Reading an antibody interface on the TIGR00251 family protein from Batrachochytrium dendrobatidis

The target is the TIGR00251 family protein from Batrachochytrium dendrobatidis, shown here as a sequence that may be one domain of it.

Target sequence: MSKRTASKKCLPRQSNVLVKPSSNPDSPLWISKFADGSIRLNTLVKPGTKVSQVIDIQGDAVGIQIAAVAREGEANAELIQTVADVLKLRKYQVAIVAGHKSRTKVLKIDTLLSIEQIQEMILSSMPQ

Starting antibody, heavy then light variable domain, and the first template: VH: EVQLVESGGGLVQPGGSLRLSCAASGFTFSSFDMSWVRQAPGKGLEWVSVITYRGKTYYADSVKGRFTISRHNSKNTLYLQMNSLRAEDTAVYYCARQHFTFTVWGQGTTVTVSS VL: DIVMTQSPSFLSASVGDRVTITCRASQGISSFYLAWYQQKPGKAPKLLIYANDNLRSGVPSRFSGSGSGTEFTLTISSLQPEDFATYYCQQSYSYSPVTFGQGTKLEIK

The two are predicted to dock like this:
Amino acid sequence: MSKRTASKKCLPRQSNVLVKPSSNPDSPLWISKFADGSIRLNTLVKPGTKVSQVIDIQGDAVGIQIAAVAREGEANAELIQTVADVLKLRKYQVAIVAGHKSRTKVLKIDTLLSIEQIQEMILSSMPQ
Amino acid sequence: EVQLVESGGGLVQPGGSLRLSCAASGFTFSSFDMSWVRQAPGKGLEWVSVITYRGKTYYADSVKGRFTISRHNSKNTLYLQMNSLRAEDTAVYYCARQHFTFTVWGQGTTVTVSS
Amino acid sequence: DIVMTQSPSFLSASVGDRVTITCRASQGISSFYLAWYQQKPGKAPKLLIYANDNLRSGVPSRFSGSGSGTEFTLTISSLQPEDFATYYCQQSYSYSPVTFGQGTKLEIK
């Protein structure tokens, strides 16, 4: 799979940033890049009652609660929408690429946001 | 319920030491960077130190060499060892969960450094 | 160090007013690293806005953030009595140190 377009704006917004507080020599296991530069996000889907939201980081996966009101068989669509909303992206920028029938799912995210920016959006979206 | 609860504050003379603790609950503590932020009476917020989820530490210049941040992941506890305390270290000390921003805060513990 | 300077330091306004608080950075920063906090007396700060213009879950929609480069603003579109607090901006463009503005105390007339 390849991106539809090459962009001259490949630079992450943070490329001119001094070392960030959470930046370290090893990337977190739950977020990385595919070969084409798109973002790989490891997720663990958890049952919820009211709200679809990011709830925790569990080592190698982002814990994402999917609301019980989501219709059976549409949990994948709700996951995609939840991640798109958190990252302020359109639904077509987010796709499940592995684990369609598993609680452990891998997402591919087509975006110019850097790994660190995606980390911030995810971490700051969590409820207090 | 996500919670951070600080303890260990108190009155201490200049040159003395204190160790602050922060008990975390409601989230996977070992997955997150954790920090200390302080606020002197009537003043603003000052970042003090952060320890990453992998254990790398960073300090504000004003405390470097005197304070040591550490964590014990199996106890869900963050620590701040404060040595060679000075009057200007007098503040409320907050434990916080941090990435770029401080997403969760404790209610703080008061440190008063006075002769 | 990146110095964050807020203006005004004190602000008095009536319920229903539109309130704007400005934060100026000593050098240009990516807006992605700009955040706003609310602190009520005797309480810990609370994150309101992250990455310049993203409302934290549970924050009322009357709060908004904007700006770029060296100048950033927090706006309360219609001030409510519970908005009496001190407000801080914060940059994480440089992590050592991460710095806060000096604060803006908002008082209700």

Every structure and every effect below is computed, not measured: a structure prediction model's ratings of the interface are compared before and after each change. Residues are numbered sequentially along each chain.

Does light p.Tyr93Trp/p.Ser94Asp compromise predicted binding relative to the template? Both residues sit in the third light-chain loop, where Tyr93 leans on target Val17 and Ser94 only grazes Val19.

Result: No, it is a predicted improvement, and both substitutions enter the template. The binder shifts on the target, yet neither new side chain holds a steady contact in this model, so the contacts do not explain the gain.

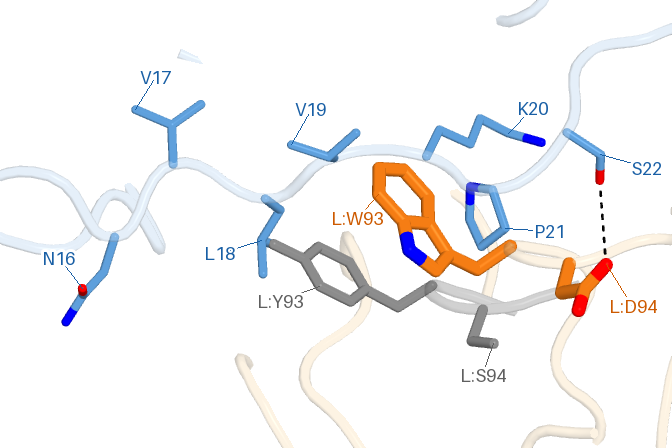
Light p.Tyr93Trp/p.Ser94Asp near target Val17, Val19 and Lys20, with the old side chains gray, the new ones orange and the target's residues blue. Each close-up shows one of several predicted models, with close polar atoms joined by dashes; some don't hold up in repeat predictions, and the text doesn't count them.

In which direction does light p.Tyr50Ser push predicted binding? Tyr50 borders the second light-chain loop and rests against target Met121 and Ser124.

Result: Downward, by a large margin, so the template stays. Ser50 hydrogen-bonds to target Glu120, but the pose moves, and elsewhere heavy Phe32 leaves Leu123 while heavy Thr101 loses its hydrogen bond to Ser124. A likely reason is that serine is too small to replace the aromatic surface.

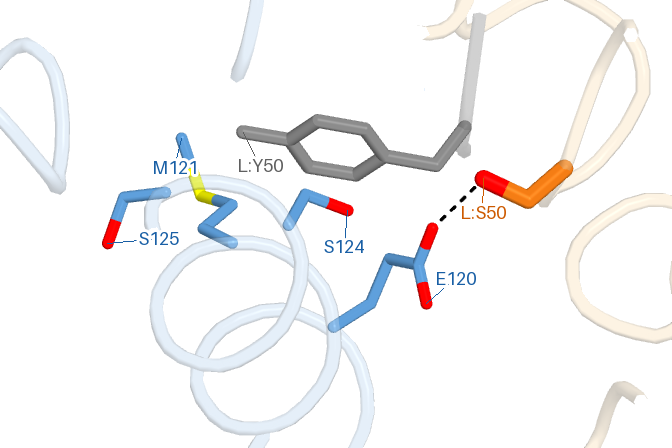
Light p.Tyr50Ser beside target Glu120, Met121 and Ser124.

What is the predicted effect of heavy p.Thr28Pro on binding to the target? Thr28, in the first heavy-chain loop, hydrogen-bonds to target Asp56 through both its backbone and its side chain, and its side chain also reaches the backbone of Ile57.

Result: Negative, plainly so, and the template is kept. Pro28 now sits against Ile57, and neighboring heavy Ser31 loses its hydrogen bonds to the backbone of Ile57 and Gly59. Proline has neither threonine's hydroxyl nor a backbone N-H, which probably accounts for the lost bonding at position 28.

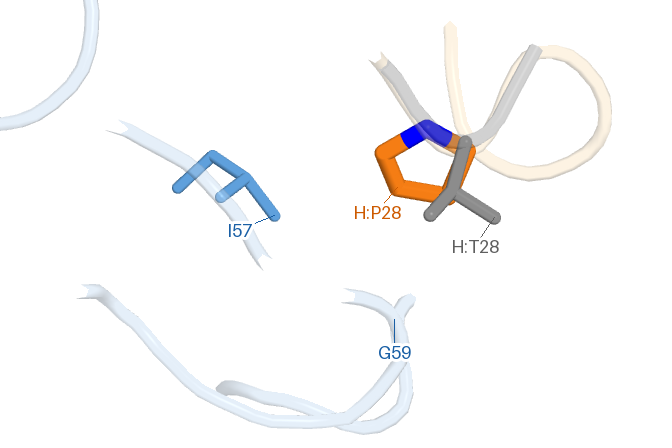
Heavy p.Thr28Pro near target Ile57 and Gly59, with the old binder laid onto the new pose.

Would ordering heavy p.Phe100Tyr/p.Thr103Tyr give a better predicted binder than the template? Both positions lie in the third heavy-chain loop. Phe100 covers target Glu116 and Glu120, while Thr103 lightly brushes Leu123, Ser124 and Gln128.

Result: No, a much worse one is expected, and neither substitution is kept. Tyr100 still meets Glu116 but leaves Glu120. Tyr103 gains a hydrogen bond to Glu120 and contact with Leu123 and Ser124, while heavy Thr101 loses its bond to Ser124. The added bulk may disturb the loop, though the pair cannot say which tyrosine matters more.

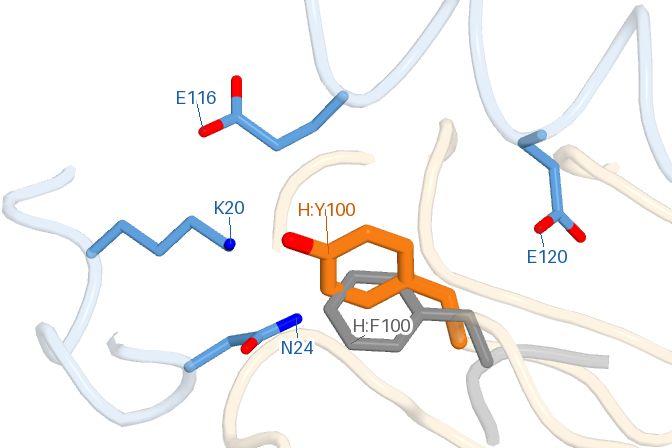
Heavy p.Phe100Tyr near target Glu116 and Glu120.

Is predicted binding better after light p.Phe32Glu, or not? Phe32, in the first light-chain loop, lies against target Gln117 and Met121.

Result: Not; it is far worse, and Phe32 remains in the template. The model no longer places the antibody with confidence, so there are no new contacts to read. Glutamate is charged and lacks an aromatic ring, which probably makes it a poor partner for methionine.

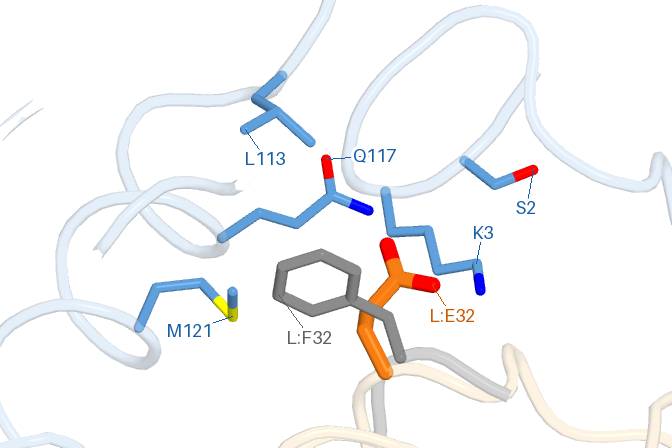
Light p.Phe32Glu near target Leu113, Gln117 and Met121, laid onto the earlier design's pose.

Does heavy p.Ser31Glu/light p.Tyr33Phe compromise predicted binding relative to the template? Heavy Ser31 hydrogen-bonds through its side chain to the backbone of target Ile57 and Gly59 and touches Ile57. Light Tyr33 has only slight contact with Glu116 and Gln117.

Result: Yes, severely, and the template is unchanged. No reliable placement emerges. Glutamate is larger than serine and charged, so it may not fit the same spot, but the two substitutions were not separated.

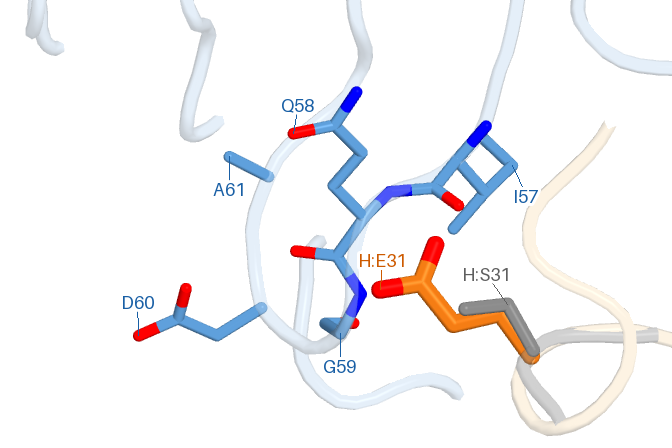
Heavy p.Ser31Glu near target Ile57, Gln58 and Gly59, laid onto the earlier design's pose.

In which direction does heavy p.Ser31Thr/p.Thr103Asn push predicted binding? Ser31 has the same backbone hydrogen bonds to target Ile57 and Gly59, and Thr103 again makes light contact around Leu123, Ser124 and Gln128.

Result: Downward, and far, so both original residues stay. The predicted pose again becomes unreliable. Threonine keeps serine's hydroxyl and adds only a methyl group; that extra bulk may be unwelcome, but the pairing leaves the cause open.

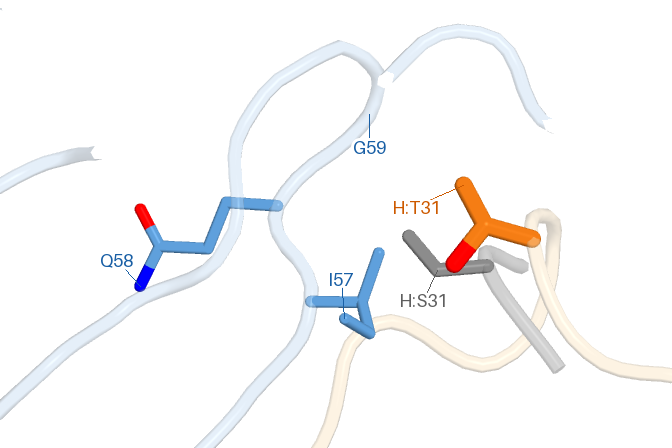
Heavy p.Ser31Thr near target Ile57, Gln58 and Gly59, laid onto the earlier design's pose.

What is the predicted effect of heavy p.Lys56Ser/p.Thr101Ser on binding to the target? Lys56, in the second heavy-chain loop, is only marginally near target Asp26. Thr101, in the third, hydrogen-bonds to Ser124.

Result: Positive, and both serines join the template. Ser56 remains marginal. Ser101 hydrogen-bonds to Glu120 through backbone and side chain, and heavy His99 gains a bond to Gln119. The smaller serine may let the loop settle against Glu120, though the share owed to each substitution is unknown.

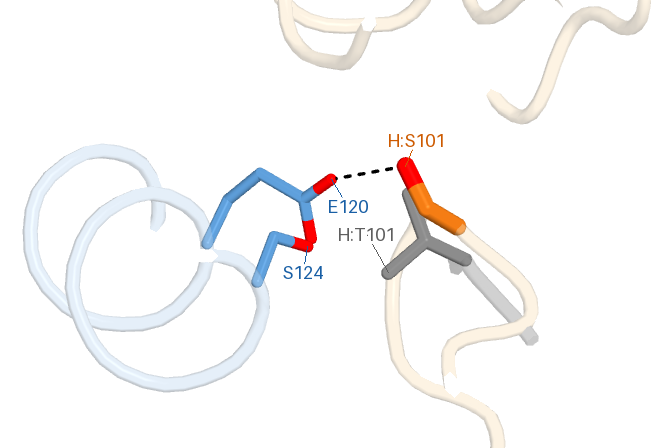
Heavy p.Thr101Ser beside target Glu120 and Ser124.

Would ordering light p.Phe32Tyr give a better predicted binder than the template? Phe32 now lies against target Leu113, Gln117 and Met121.

Result: No, a far worse one is predicted, and phenylalanine stays. The model loses its confident placement. Tyrosine keeps the ring but adds a polar hydroxyl, which may sit badly beside leucine and methionine.

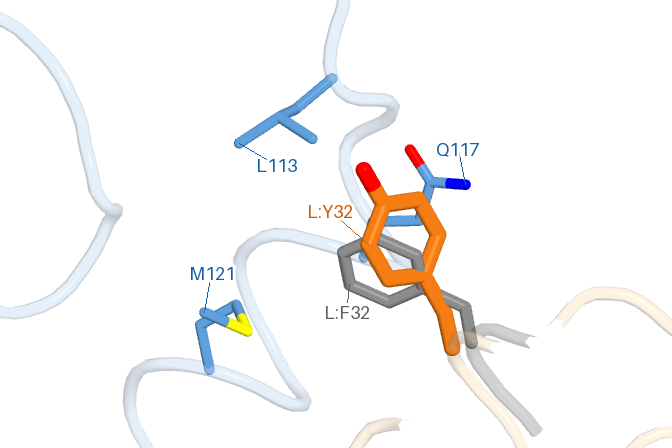
Light p.Phe32Tyr near target Leu113, Gln117 and Met121, laid onto the earlier design's pose.

Is predicted binding better after light p.Ser30Tyr/p.Trp93Leu, or not? Ser30 scarcely meets target Leu18. Trp93 is now well engaged: it covers Leu18, Val19, Lys20 and Pro21, its side chain hydrogen-bonds to the backbone of Val19, and its own backbone bonds to Lys20.

Result: Not; it is far worse, and the template keeps Ser30 and Trp93. No dependable pose is left. Leucine is smaller than tryptophan and cannot hydrogen-bond through its side chain, a plausible cause, although Tyr30 may contribute.

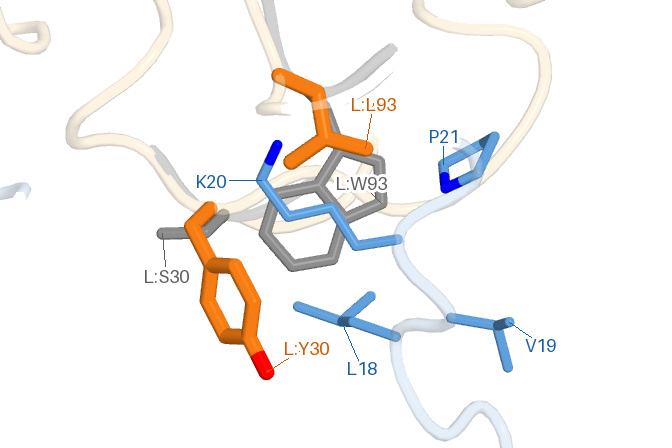
Light p.Ser30Tyr/p.Trp93Leu near target Leu18, Val19, Lys20 and Pro21, laid onto the earlier design's pose.

Does heavy p.Thr103Met compromise predicted binding relative to the template? Thr103 sits against target Ser124.

Result: Yes, by a large margin, so Thr103 stays. The antibody is no longer confidently placed. Methionine is longer and more greasy than threonine, perhaps a poor match for a small polar serine.

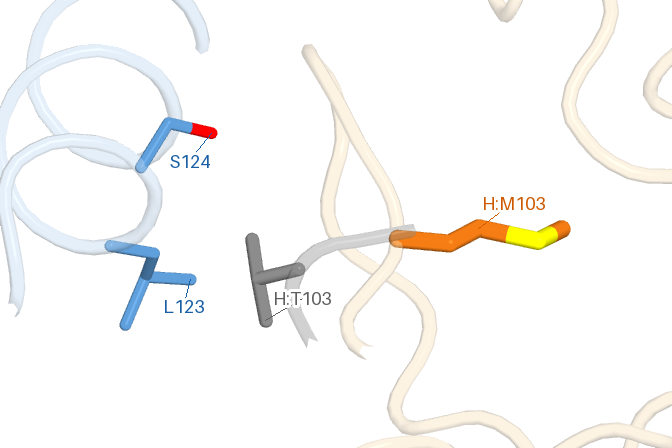
Heavy p.Thr103Met near target Leu123 and Ser124, laid onto the earlier design's pose.

In which direction does heavy p.Thr52Gln/light p.Tyr50Pro push predicted binding? Heavy Thr52, in the second loop, touches and hydrogen-bonds to target Asp26. Light Tyr50 rests on Met121 and Ser124.

Result: Downward, plainly, and neither substitution is kept. Gln52 merely skims Ser23, and Pro50 holds Ser124 but not Met121. Light Phe32 also leaves Leu113, and light Asn54 leaves Met121. Proline offers less surface than tyrosine, which may explain part of the loss, but the pair shares the blame.

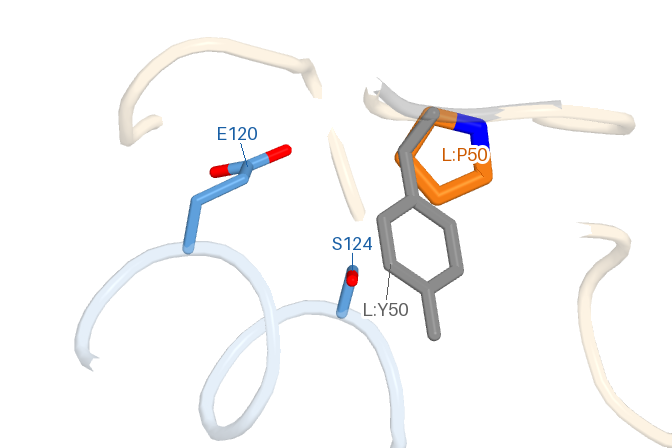
Light p.Tyr50Pro near target Glu120 and Ser124, with the old binder laid onto the new pose.

What is the predicted effect of heavy p.Ser101Asp on binding to the target? Ser101 hydrogen-bonds to target Glu120 through both backbone and side chain.

Result: Negative, and strongly so; serine stays. The model finds no trustworthy pose. Aspartate and Glu120 are both normally negative, so repulsion is the likely reason.

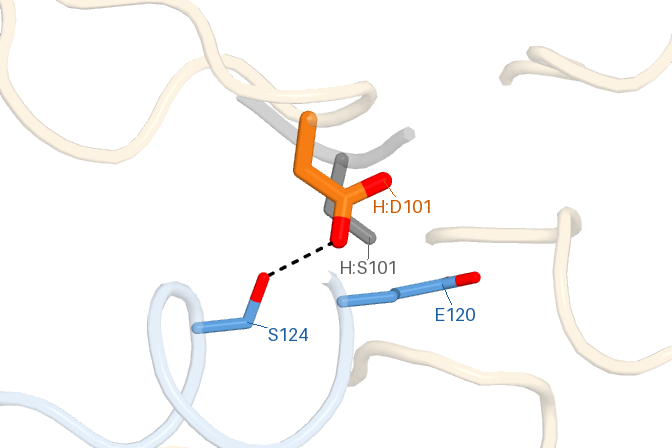
Heavy p.Ser101Asp near target Glu120 and Ser124.

Would ordering heavy p.Phe100Leu give a better predicted binder than the template? Phe100 covers target Glu116 and Glu120, and its backbone hydrogen-bonds to Glu120.

Result: Yes, a better binder is predicted, and Leu100 enters the template. It keeps all of those contacts. Around it, heavy His99 and light Tyr33 now meet Glu116, and heavy Ser101 adds a hydrogen bond to Ser124. Leucine is less bulky than phenylalanine, which may give these neighbors room.

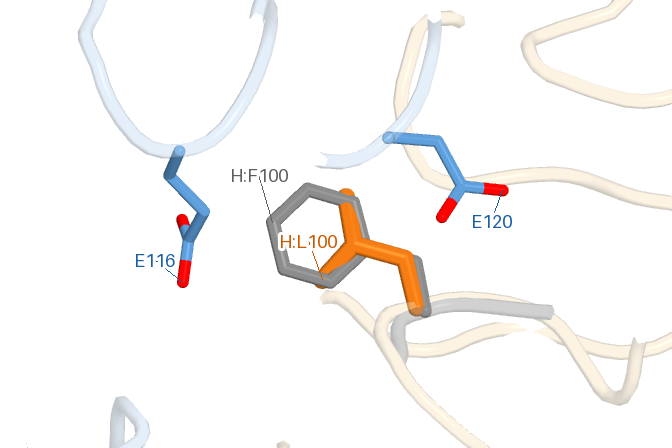
Heavy p.Phe100Leu beside target Glu116 and Glu120.

Is predicted binding better after heavy p.Thr103Asn/light p.Asn54Ser, or not? Heavy Thr103 touches target Ser124, and light Asn54, in the second light-chain loop, touches Met121.

Result: Not better; about unchanged, so the template stands. Asn103 has only faint contact with Leu123 and Ser124. Ser54 hydrogen-bonds to Lys88, and light Asp53 forms a salt bridge with the same lysine. These polar gains may offset the lost packing.

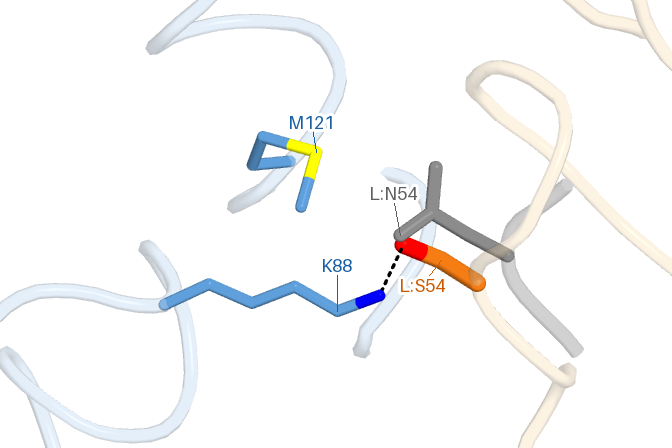
Light p.Asn54Ser near target Lys88 and Met121.

Does heavy p.Leu100Phe/light p.Trp93Tyr compromise predicted binding relative to the template? Leu100 covers target Glu116 and Glu120 and bonds to Glu120 through its backbone. Trp93 spans Leu18 to Pro21, with hydrogen bonds to Val19 and Lys20.

Result: Yes, drastically, and both substitutions are dropped. The predicted placement falls apart. Tyrosine offers less aromatic surface than tryptophan, a possible cause, but the pair does not isolate it.

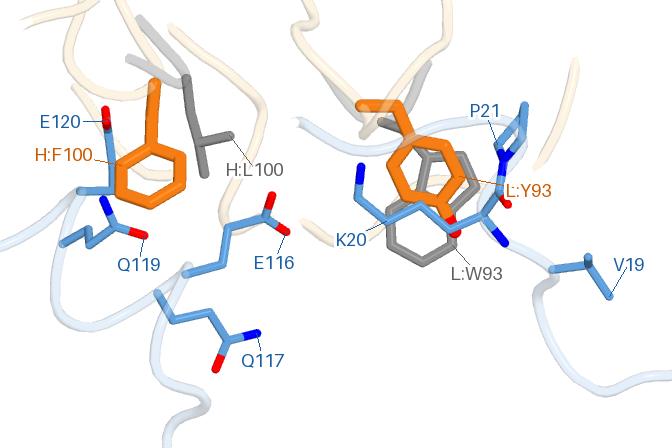
Heavy p.Leu100Phe/light p.Trp93Tyr near target Val19, Lys20, Pro21, Glu116 and Glu120, laid onto the earlier design's pose.

In which direction does light p.Asn54Thr/p.Trp93Asp push predicted binding? Asn54 touches target Met121, and Trp93 holds the same stretch from Leu18 to Pro21.

Result: Downward, by a wide margin, so the template is retained. Thr54 bonds to and touches Lys88, but Asp93 finds no steady partner. The pose shifts, and heavy Asp33 and Thr52 lose their contacts with Asn24 and Asp26. Aspartate cannot supply tryptophan's broad aromatic surface, the likelier reason here, though Thr54 changed too.

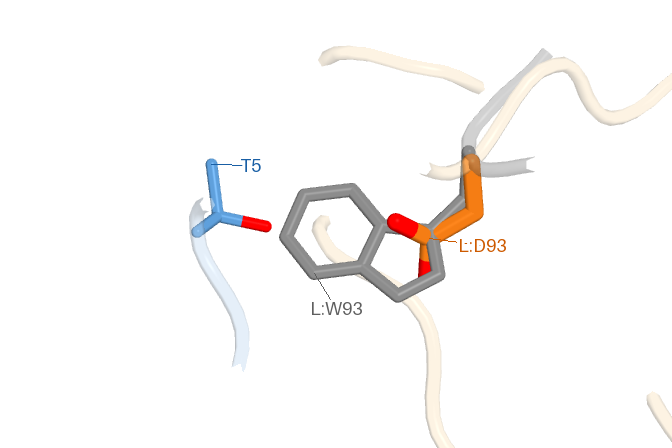
Light p.Trp93Asp with target Thr5 drawn, the old binder laid onto the new pose.

The overall best is therefore the template carrying heavy Ser56, Leu100 and Ser101 with light Trp93 and Asp94. It is predicted to bind far better than the starting antibody.

Best design, heavy then light variable domain: VH: EVQLVESGGGLVQPGGSLRLSCAASGFTFSSFDMSWVRQAPGKGLEWVSVITYRGSTYYADSVKGRFTISRHNSKNTLYLQMNSLRAEDTAVYYCARQHLSFTVWGQGTTVTVSS VL: DIVMTQSPSFLSASVGDRVTITCRASQGISSFYLAWYQQKPGKAPKLLIYANDNLRSGVPSRFSGSGSGTEFTLTISSLQPEDFATYYCQQSWDYSPVTFGQGTKLEIK

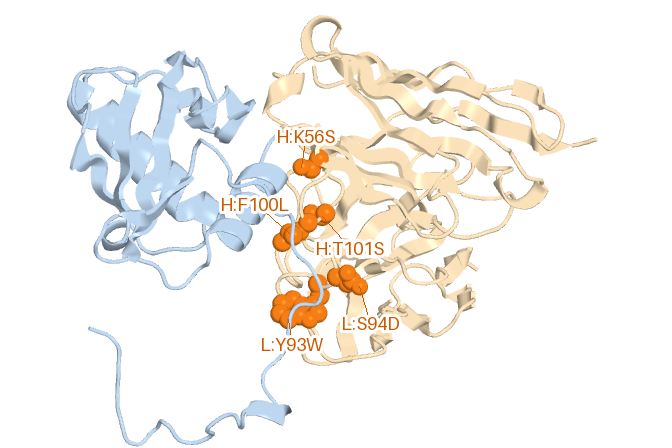
The whole final complex, with the target pale blue, the binder pale orange and the side chains that differ from the start as orange spheres.

What does this target want from a binder? On the light chain, the predictions favor aromatic side chains at three positions. Phe32 meets Leu113, Gln117 and Met121, and even tyrosine fails there. Tyr50 covers Met121 and Ser124; serine alone is much worse, and proline loses ground in a pair. Trp93 lies along Leu18 to Pro21, and leucine, tyrosine and aspartate all do badly in its place, though always alongside a second substitution.

On the heavy chain, the predictions favor small, hydrogen-bonding residues at the first loop: Thr28 facing Asp56, and Ser31 facing the backbone of Ile57 and Gly59. The warning against larger residues at Ser31 comes only from pairs. In the third loop, leucine at 100 suits the surface of Glu116 and Glu120 better than phenylalanine, and serine at 101 suits Glu120 and Ser124. Thr103 is best left alone: methionine fails, while asparagine holds level in one pair and sits in a failed one.

What should be avoided is negative charge at heavy 101, against Glu120, and charge in place of the aromatic at light 32. Extra polar contacts, such as those to Lys88, are not expected to make up for losing the aromatic anchor at light 93.